Biochemist: Which surface of the target does this binder cover?

Structural biologist: The target is a stress-response A/B barrel domain-containing protein from Actinomycetes. The binder, an 85-residue minibinder with three helices, covers its largely hydrophobic N-terminal segment and a helical stretch near its C-terminus. Every structure and outcome we discuss is computed rather than measured.

Biochemist: The target sequence is: MSWPASNCTAATLMVIPAPVPLAKRCFQNIHSGDAGEQGEEQVFTHVVLMKFDDAADAAKARSLLEGLASTIDEIATLTVALDTLRTPVSYDLCMISTHTDVDALRAYQSHPAHLEVAGWLKPRLAARVVVDY

The starting binder is: NPHGSGIYSERYLRQLLRIARQVAREVRRGMENYDRLSKEEKKEFPQTTHNLIQALKLIVDNTSDEEIYRQAQRLLDEILEMFLV

Predicted complex (target, then binder):
């Protein structure tokens, strides 16, 4: 693996022209100037339970995940907790995040800060289960 | 394709998909060997993955070619699943 040792394809993607159809698609409003928008809150909830190959890694995972709340604007709220009963059916960590909608969840999941945490965390997971509502 | 917007030429989107497939192989290899990445590679890995995801979203949202749409969407789902937490 020669990352990024050559004139590699990854460097090419960094210069993708962005006349920003994504921004055009995602933002119809200049600002939420319509007072009605504040009157109805739609919350999208992402619940994740994680089990680690080494349960000792759960504490660092909690610290890394908690750090995302101050870095990623697309997170409305975040709770991260370690399991305390440690039964045969217990997982090691619970994360509950809320977002304004599913697009905000996807923006969170693709944010470079999240990808950095995931890079460390995912190889250490034995299992992961999710509920989104 | 119900997702086509007409803003980008299909030739451009096909070229971008070719690049995205190459980068996706590198991202998968990097994820599989994450602890062996150098400190510098670990700094670049999140941004490269983000750029890949944005490129794939651009293709999915703008192509009218069903084959390109299907390939880009499948790859996008694969990359996102690698990093879901």
């Amino acid at each position: 693996m020669s990352w990024p040792a050559s004139n590699c394809t990854a460097a090419t993607l960094m210069v993708i022209p962005a006349p920003v159809p994504l921004a055009k698609r995602c933002f119809q409003n200049i600002h939420s100037g319509d007072a009605g928008e504040q009157g109805e809150e739609q919350v999208f909830t992402h619940v994740v339970l994680m089990k680690f190959d080494d349960a000792a890694d759960a504490a660092k995972a909690r610290s890394l995940l908690e750090g995302l709340a101050s870095t990623i604007d697309e997170i409305a709220t975040l709770t991260v907790a370690l399991d305390t009963l440690r039964t045969p059916v217990s997982y090691d960590l619970c994360m509950i995040s809320t977002h304004t909608d599913v697009d905000a969840l996807r923006a969170y999941q693709s944010h470079p800060a999240h990808l950095e945490v995931a890079g460390w965390l995912k190889p250490r997971l034995a299992a992961r289960v999710v509920v989104d509502y | 394709n119900p997702h086509g917007s007409g803003i980008y030429s299909e030739r451009y989107l096909r070229q971008l998909l070719r690049i995205a497939r190459q980068v996706a192989r590198e991202v998968r290899r990097g994820m599989e060997n994450y602890d062996r990445l150098s400190k510098e590679e670990k700094k670049e890995f999140p941004q490269t993955t983000h750029n890949l995801i944005q490129a794939l979203k651009l293709i999915v949202d703008n192509t009218s070619d069903e084959e390109i749409y299907r390939q880009a969407q499948r790859l996008l789902d694969e990359i996102l699943e690698m990093f879901l937490v």

What happens with Glu41→Asp in the binder's second helix?

Structural biologist: Glu41 rests against target Trp3. Predicted binding is essentially unchanged, so the starting design remains the incumbent, our best so far. The shorter Asp keeps the charge and the Trp3 contact, which may explain the tie despite an added hydrogen bond to that residue's backbone.

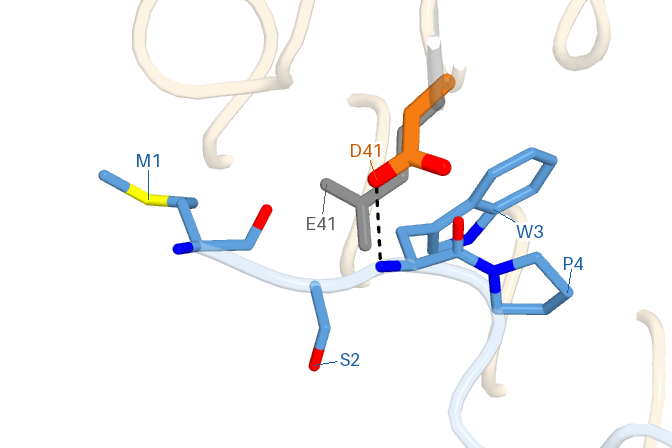
Glu41→Asp beside target Trp3 and Pro4, with the old side chain gray, the new one orange and target residues blue. In every panel, a dashed line is a polar contact in that particular model; some don't hold up in repeat predictions, and the text doesn't count them.

Biochemist: And Pro46→His, in the same helix?

Structural biologist: Pro46 meets target Pro112, Leu115 and Glu116. This mutant comes out behind in the prediction. Both the new histidine and binder His50 lack the earlier Pro112 contact, suggesting that the larger ring fits poorly here.

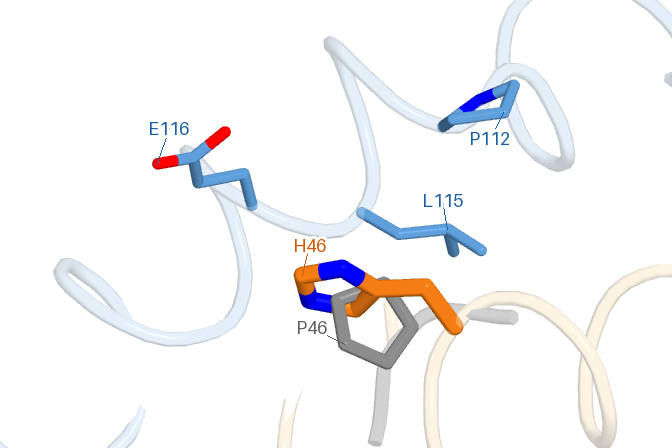
Pro46→His with target Pro112, Leu115 and Glu116.

Biochemist: What about Val27→Ile, Asn62→Phe and Val85→Leu together?

Structural biologist: Val27, in the first helix, touches target Trp3, and Asn62, in the second, grazes target Arg25. The terminal Val85 sits among target His114, Ala118, Leu121 and Lys122, its backbone hydrogen-bonded to target His46. Predicted affinity increases, and all three replacements enter the incumbent. Leu85 adds contacts with target Met50 and Val117 and a backbone hydrogen bond to Gln109, while Ile27 and Phe62 only brush the target. Leucine plausibly fills a hydrophobic pocket better, though its contribution isn't isolated.

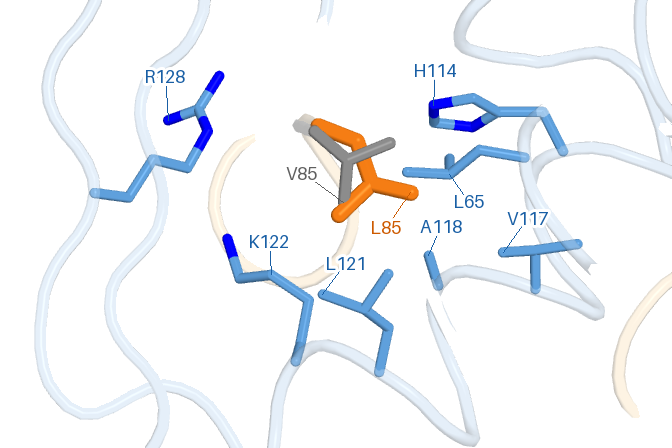
Val85→Leu among target His114, Val117, Ala118 and Leu121.

Biochemist: How does Pro46→Ala fare?

Structural biologist: The proline again starts against target Pro112, Leu115 and Glu116. Predicted binding is improved, and Ala46 is carried forward. It keeps Pro112 and Glu116, and binder Tyr34 gains a hydrogen bond to the Glu116 backbone. A small side chain may let the helices settle together more comfortably.

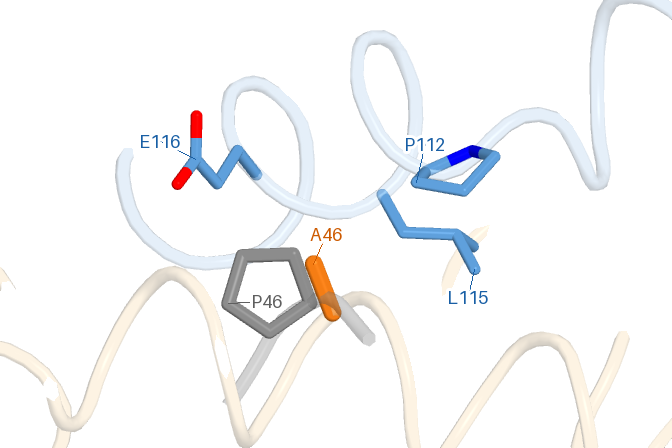
Pro46→Ala facing target Pro112, Leu115 and Glu116.

Biochemist: What does Leu84→Ala do in the binder's tail?

Structural biologist: Leu84 leans on target Gln109, and its backbone hydrogen-bonds to Lys122 and Arg128. The replacement is predicted to stabilize the complex and joins the incumbent. Ala84 gives up Gln109 but keeps both bonds, while binder Leu85 trades its Lys122 contact for a backbone bond to Arg128. I infer that the backbone matters most here, and that less bulk helps seat the tail.

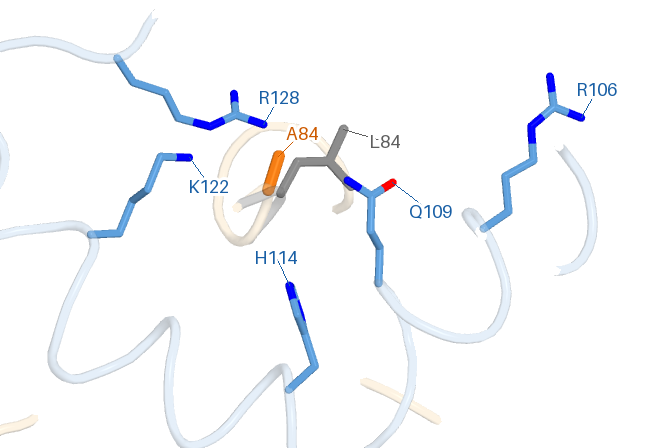
Leu84→Ala near target Gln109, Lys122 and Arg128.

Biochemist: Suppose Ile27→Leu, Glu41→His and Leu58→Ile are combined?

Structural biologist: Ile27 now lies against target Trp3, Glu41 hydrogen-bonds to that residue's backbone, and Leu58, in the second helix, skims target Ile16. Predicted affinity is lower, so the incumbent stays. Leu27 retains Trp3, His41 touches target Pro4 instead of making the bond, and Ile58 has no lasting contact. The lost bond could contribute, but the three effects can't be separated.

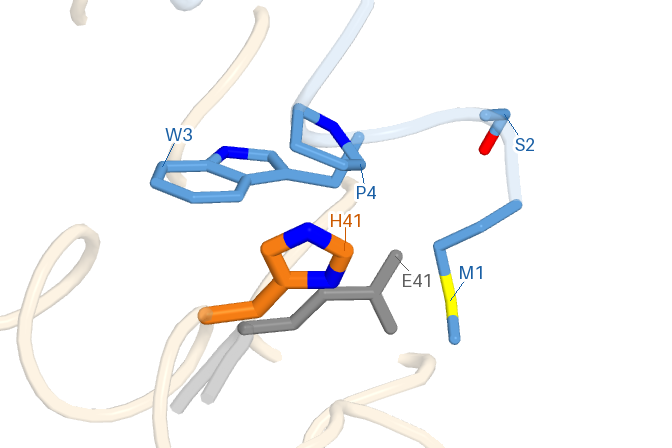
Glu41→His beside target Trp3 and Pro4.

Biochemist: And Glu26→Val, in the first helix?

Structural biologist: Glu26 hydrogen-bonds with target Trp3 and Ala5 and also rests against Ala5. The prediction puts this mutant about level, and Glu26 stays. Valine lies against target Trp3 and Pro4, so nonpolar contact may compensate for the missing bonds.

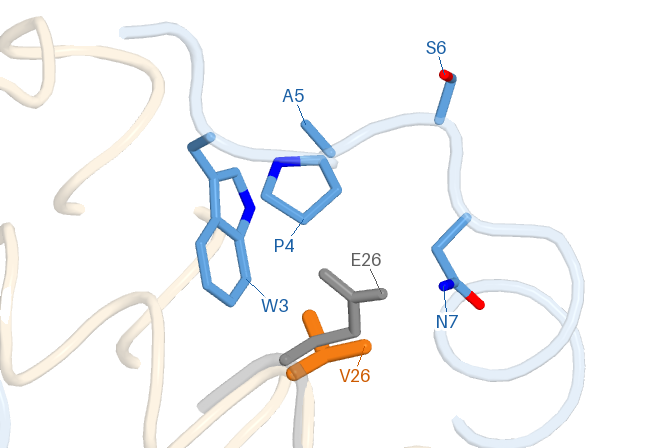
Glu26→Val alongside target Trp3, Pro4 and Ala5.

Biochemist: What comes of Ile27→Trp?

Structural biologist: Ile27 is one of several binder residues surrounding target Trp3. Predicted affinity decreases sharply. The binder shifts, the new ring hardly reaches Trp3, binder Met31 loses target Gly119 and Pro123, and binder Tyr34 loses its bond to Glu116. The indole is probably too bulky for this spot, disturbing contacts well beyond it.

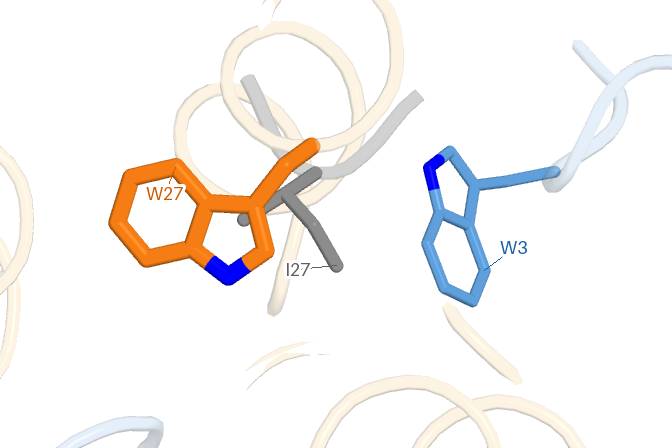
Ile27→Trp with target Trp3.

Biochemist: How about Val23→Tyr, Ala46→Arg and Thr49→Met?

Structural biologist: Val23, in the first helix, touches target Thr9 and Leu13. In the second, Ala46 meets target Pro112 and Glu116, and Thr49 meets Leu115. This mutant comes out far behind in the prediction. Tyr23 adds hydrogen bonds to target Thr9 and Thr12, and Arg46 forms a salt bridge with Glu116, yet Met49 finds no stable partner and binder Tyr34 loses target Glu116 and Trp120. Three enlargements may crowd the interface more than the new polar bonds can repay.

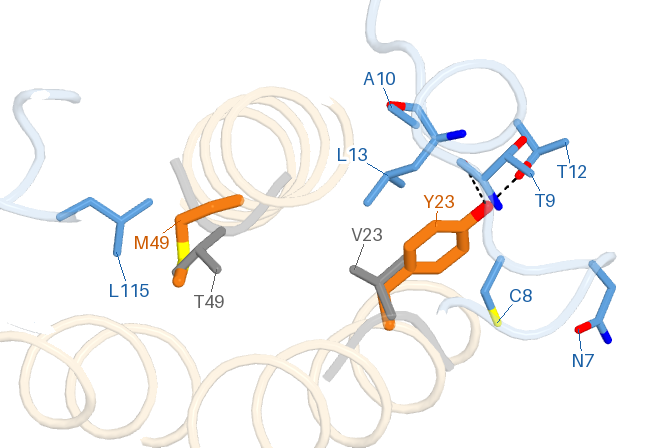
Val23→Tyr and Thr49→Met with target Thr9, Thr12, Leu13 and Leu115.

Biochemist: What of Glu26→Arg, Glu44→Ala and Leu85→Ile?

Structural biologist: Glu26 and the second helix's Glu44 both contact target Trp3, while Leu85 occupies the pocket. Predicted affinity is about the same, so none is kept. Arg26 touches target Trp3 and Cys8, and Ala44 nearly loses Trp3. Ile85 preserves the backbone bonds and exchanges target Met50 and Leu121 for Leu65 and Met95, suggesting that the pocket accepts either isomer.

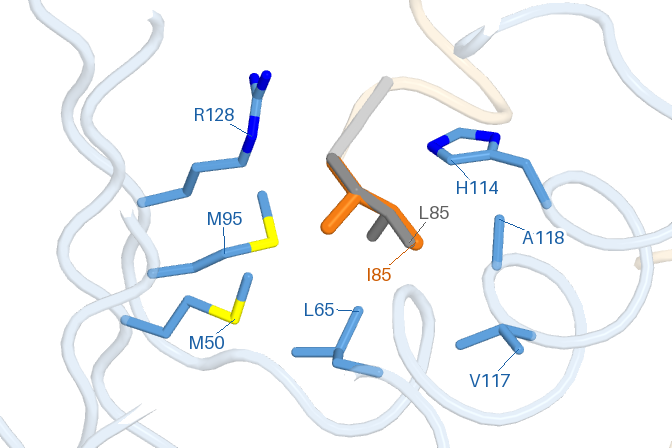
Leu85→Ile among target Met50, Leu65, Met95 and Val117.

Biochemist: Does Lys57→Leu change anything?

Structural biologist: Lys57, in the second helix, only grazes target Ser110. Predicted binding is effectively unchanged, and the incumbent stands. The leucine makes no persistent target contact, so its hydrophobic surface presumably has little to bury against.

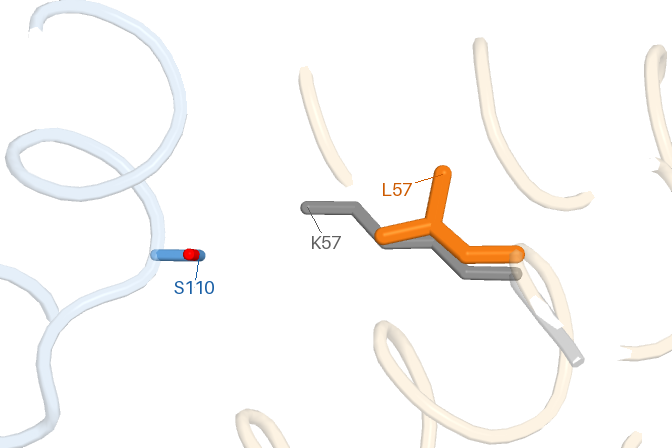
Lys57→Leu near target Ser110.

Biochemist: And Ala46→Gly?

Structural biologist: Ala46 sits against target Pro112 and Glu116. Predicted affinity holds roughly steady, and alanine stays. Glycine makes only glancing contacts there, while binder Thr48 gains target Ala10. Being small seems to matter more at this position than the methyl group's own contacts.

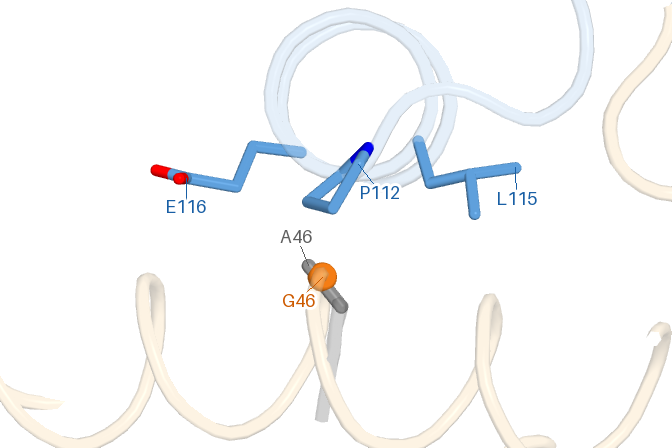
Ala46→Gly opposite target Pro112, Leu115 and Glu116.

Biochemist: What happens with Leu85→Phe?

Structural biologist: Leu85 nestles among target Met50, His114, Val117, Ala118 and Leu121, with backbone bonds to target His46, Gln109 and Arg128. The replacement is predicted to destabilize the complex greatly. Phenylalanine reaches target Leu125, but bonds to Tyr108 and His114 replace those to Gln109 and Arg128. Binder Glu81 and Ala84 also lose their backbone bonds to target Lys122. The ring apparently fits only by displacing the tail.

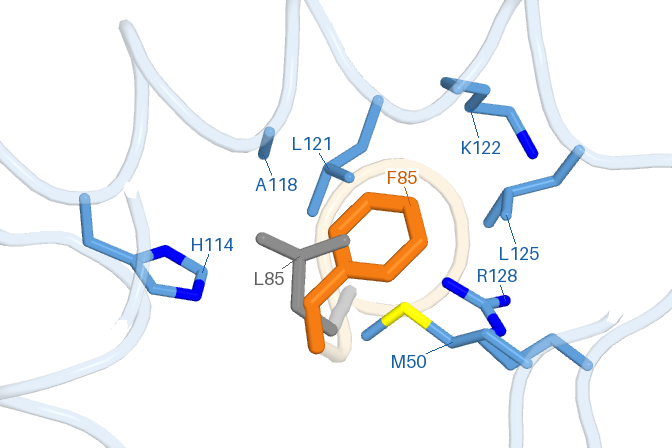
Leu85→Phe among target Met50, His114, Lys122 and Leu125.

Biochemist: How does Met31→Leu do, in the first helix?

Structural biologist: Met31 covers target Gly119 and Pro123. The mutant roughly ties in the prediction and isn't adopted. Leucine covers the same pair, so either hydrophobic side chain seems adequate.

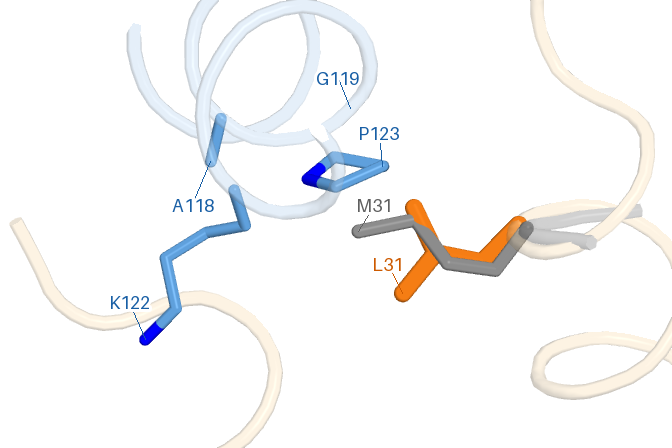
Met31→Leu against target Gly119 and Pro123.

Biochemist: And Glu41→Asp with Met82→Ala and Leu85→Val?

Structural biologist: Glu41 bonds to the target's Trp3 backbone, Met82 in the third helix brushes target Lys122, and Leu85 fills the pocket. Predicted binding is reduced. Asp41 touches Trp3 without that bond, and Ala82 remains peripheral. Val85 gains target Met95 and Lys122 but loses Val117, Leu121 and the bonds to Gln109 and Arg128. Since Asp41 alone is neutral in the starting design, I suspect valine is too short, though this doesn't prove it.

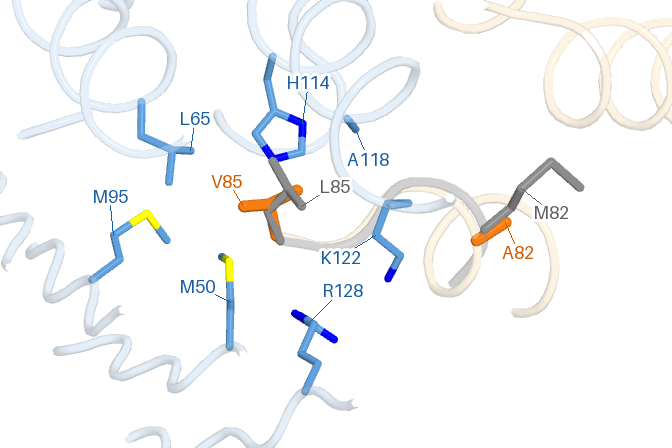
Leu85→Val and Met82→Ala with target Met50, Met95, His114 and Lys122.

Biochemist: What about Tyr12→Val, Glu26→Phe and Thr49→Met?

Structural biologist: Tyr12, in the first helix, skims target Ile16, Glu26 bonds with target Trp3 and Ala5, and Thr49 touches target Leu115. Predicted affinity is much lower. Val12 has no consistent contact, Phe26 lies on Trp3 without the bonds, and Met49 retains Leu115. Binder Met31 loses target Pro123, and Leu85 its bond to Arg128. Both mutants containing Met49 fare very badly, which makes it a suspect, but the contacts don't settle the cause.

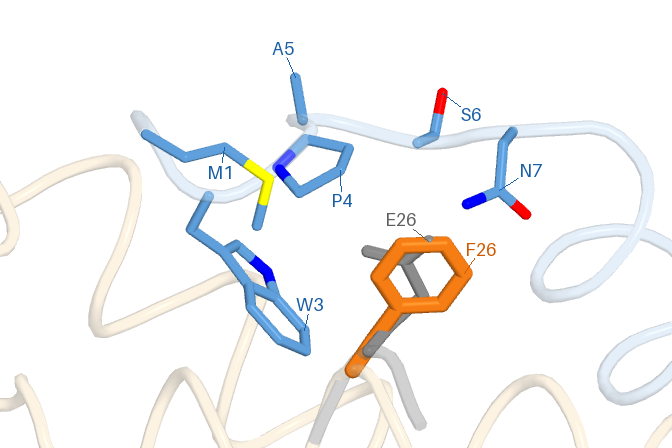
Glu26→Phe beside target Trp3, Pro4 and Ala5.

Biochemist: Which design is best overall?

Structural biologist: The incumbent carrying Val27→Ile, Pro46→Ala, Asn62→Phe, Leu84→Ala and Val85→Leu. It comes out far ahead of the start in the prediction, with a confidently modelled interface.

Its sequence is: NPHGSGIYSERYLRQLLRIARQVAREIRRGMENYDRLSKEEKKEFAQTTHNLIQALKLIVDFTSDEEIYRQAQRLLDEILEMFAL

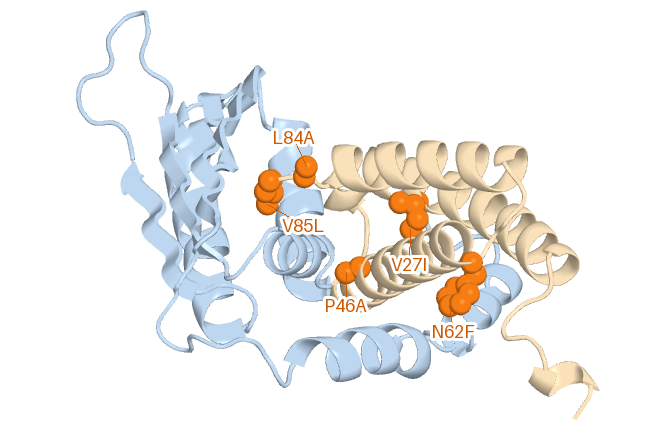
The whole final complex, with the target pale blue, the binder pale orange and side chains that differ from the start as orange spheres.

Biochemist: So what does this target want from a binder?

Structural biologist: The predictions favor a tail that places a medium-sized aliphatic side chain, leucine or perhaps isoleucine, at binder position 85. Alanine suits position 84, with the tail's backbone hydrogen-bonding to target His46, Gln109, Lys122 and Arg128. They also favor a small residue at binder position 46, opposite target Pro112 and Glu116.

In the model, binder Ile27, Phe45 and their neighbors surround target Trp3 while Glu41 bonds to its backbone. Binder Ile19, Val23 and Leu52 cover target Leu13, and Tyr34 joins methionine or leucine at 31 over target Gly119. Binder positions 26 and 57 tolerate some change.

The predictions argue against aromatic rings at binder positions 27, 46 and 85 and, less certainly, methionine at 49. New contacts from a larger side chain seem to be worth little when they cost the fit around it.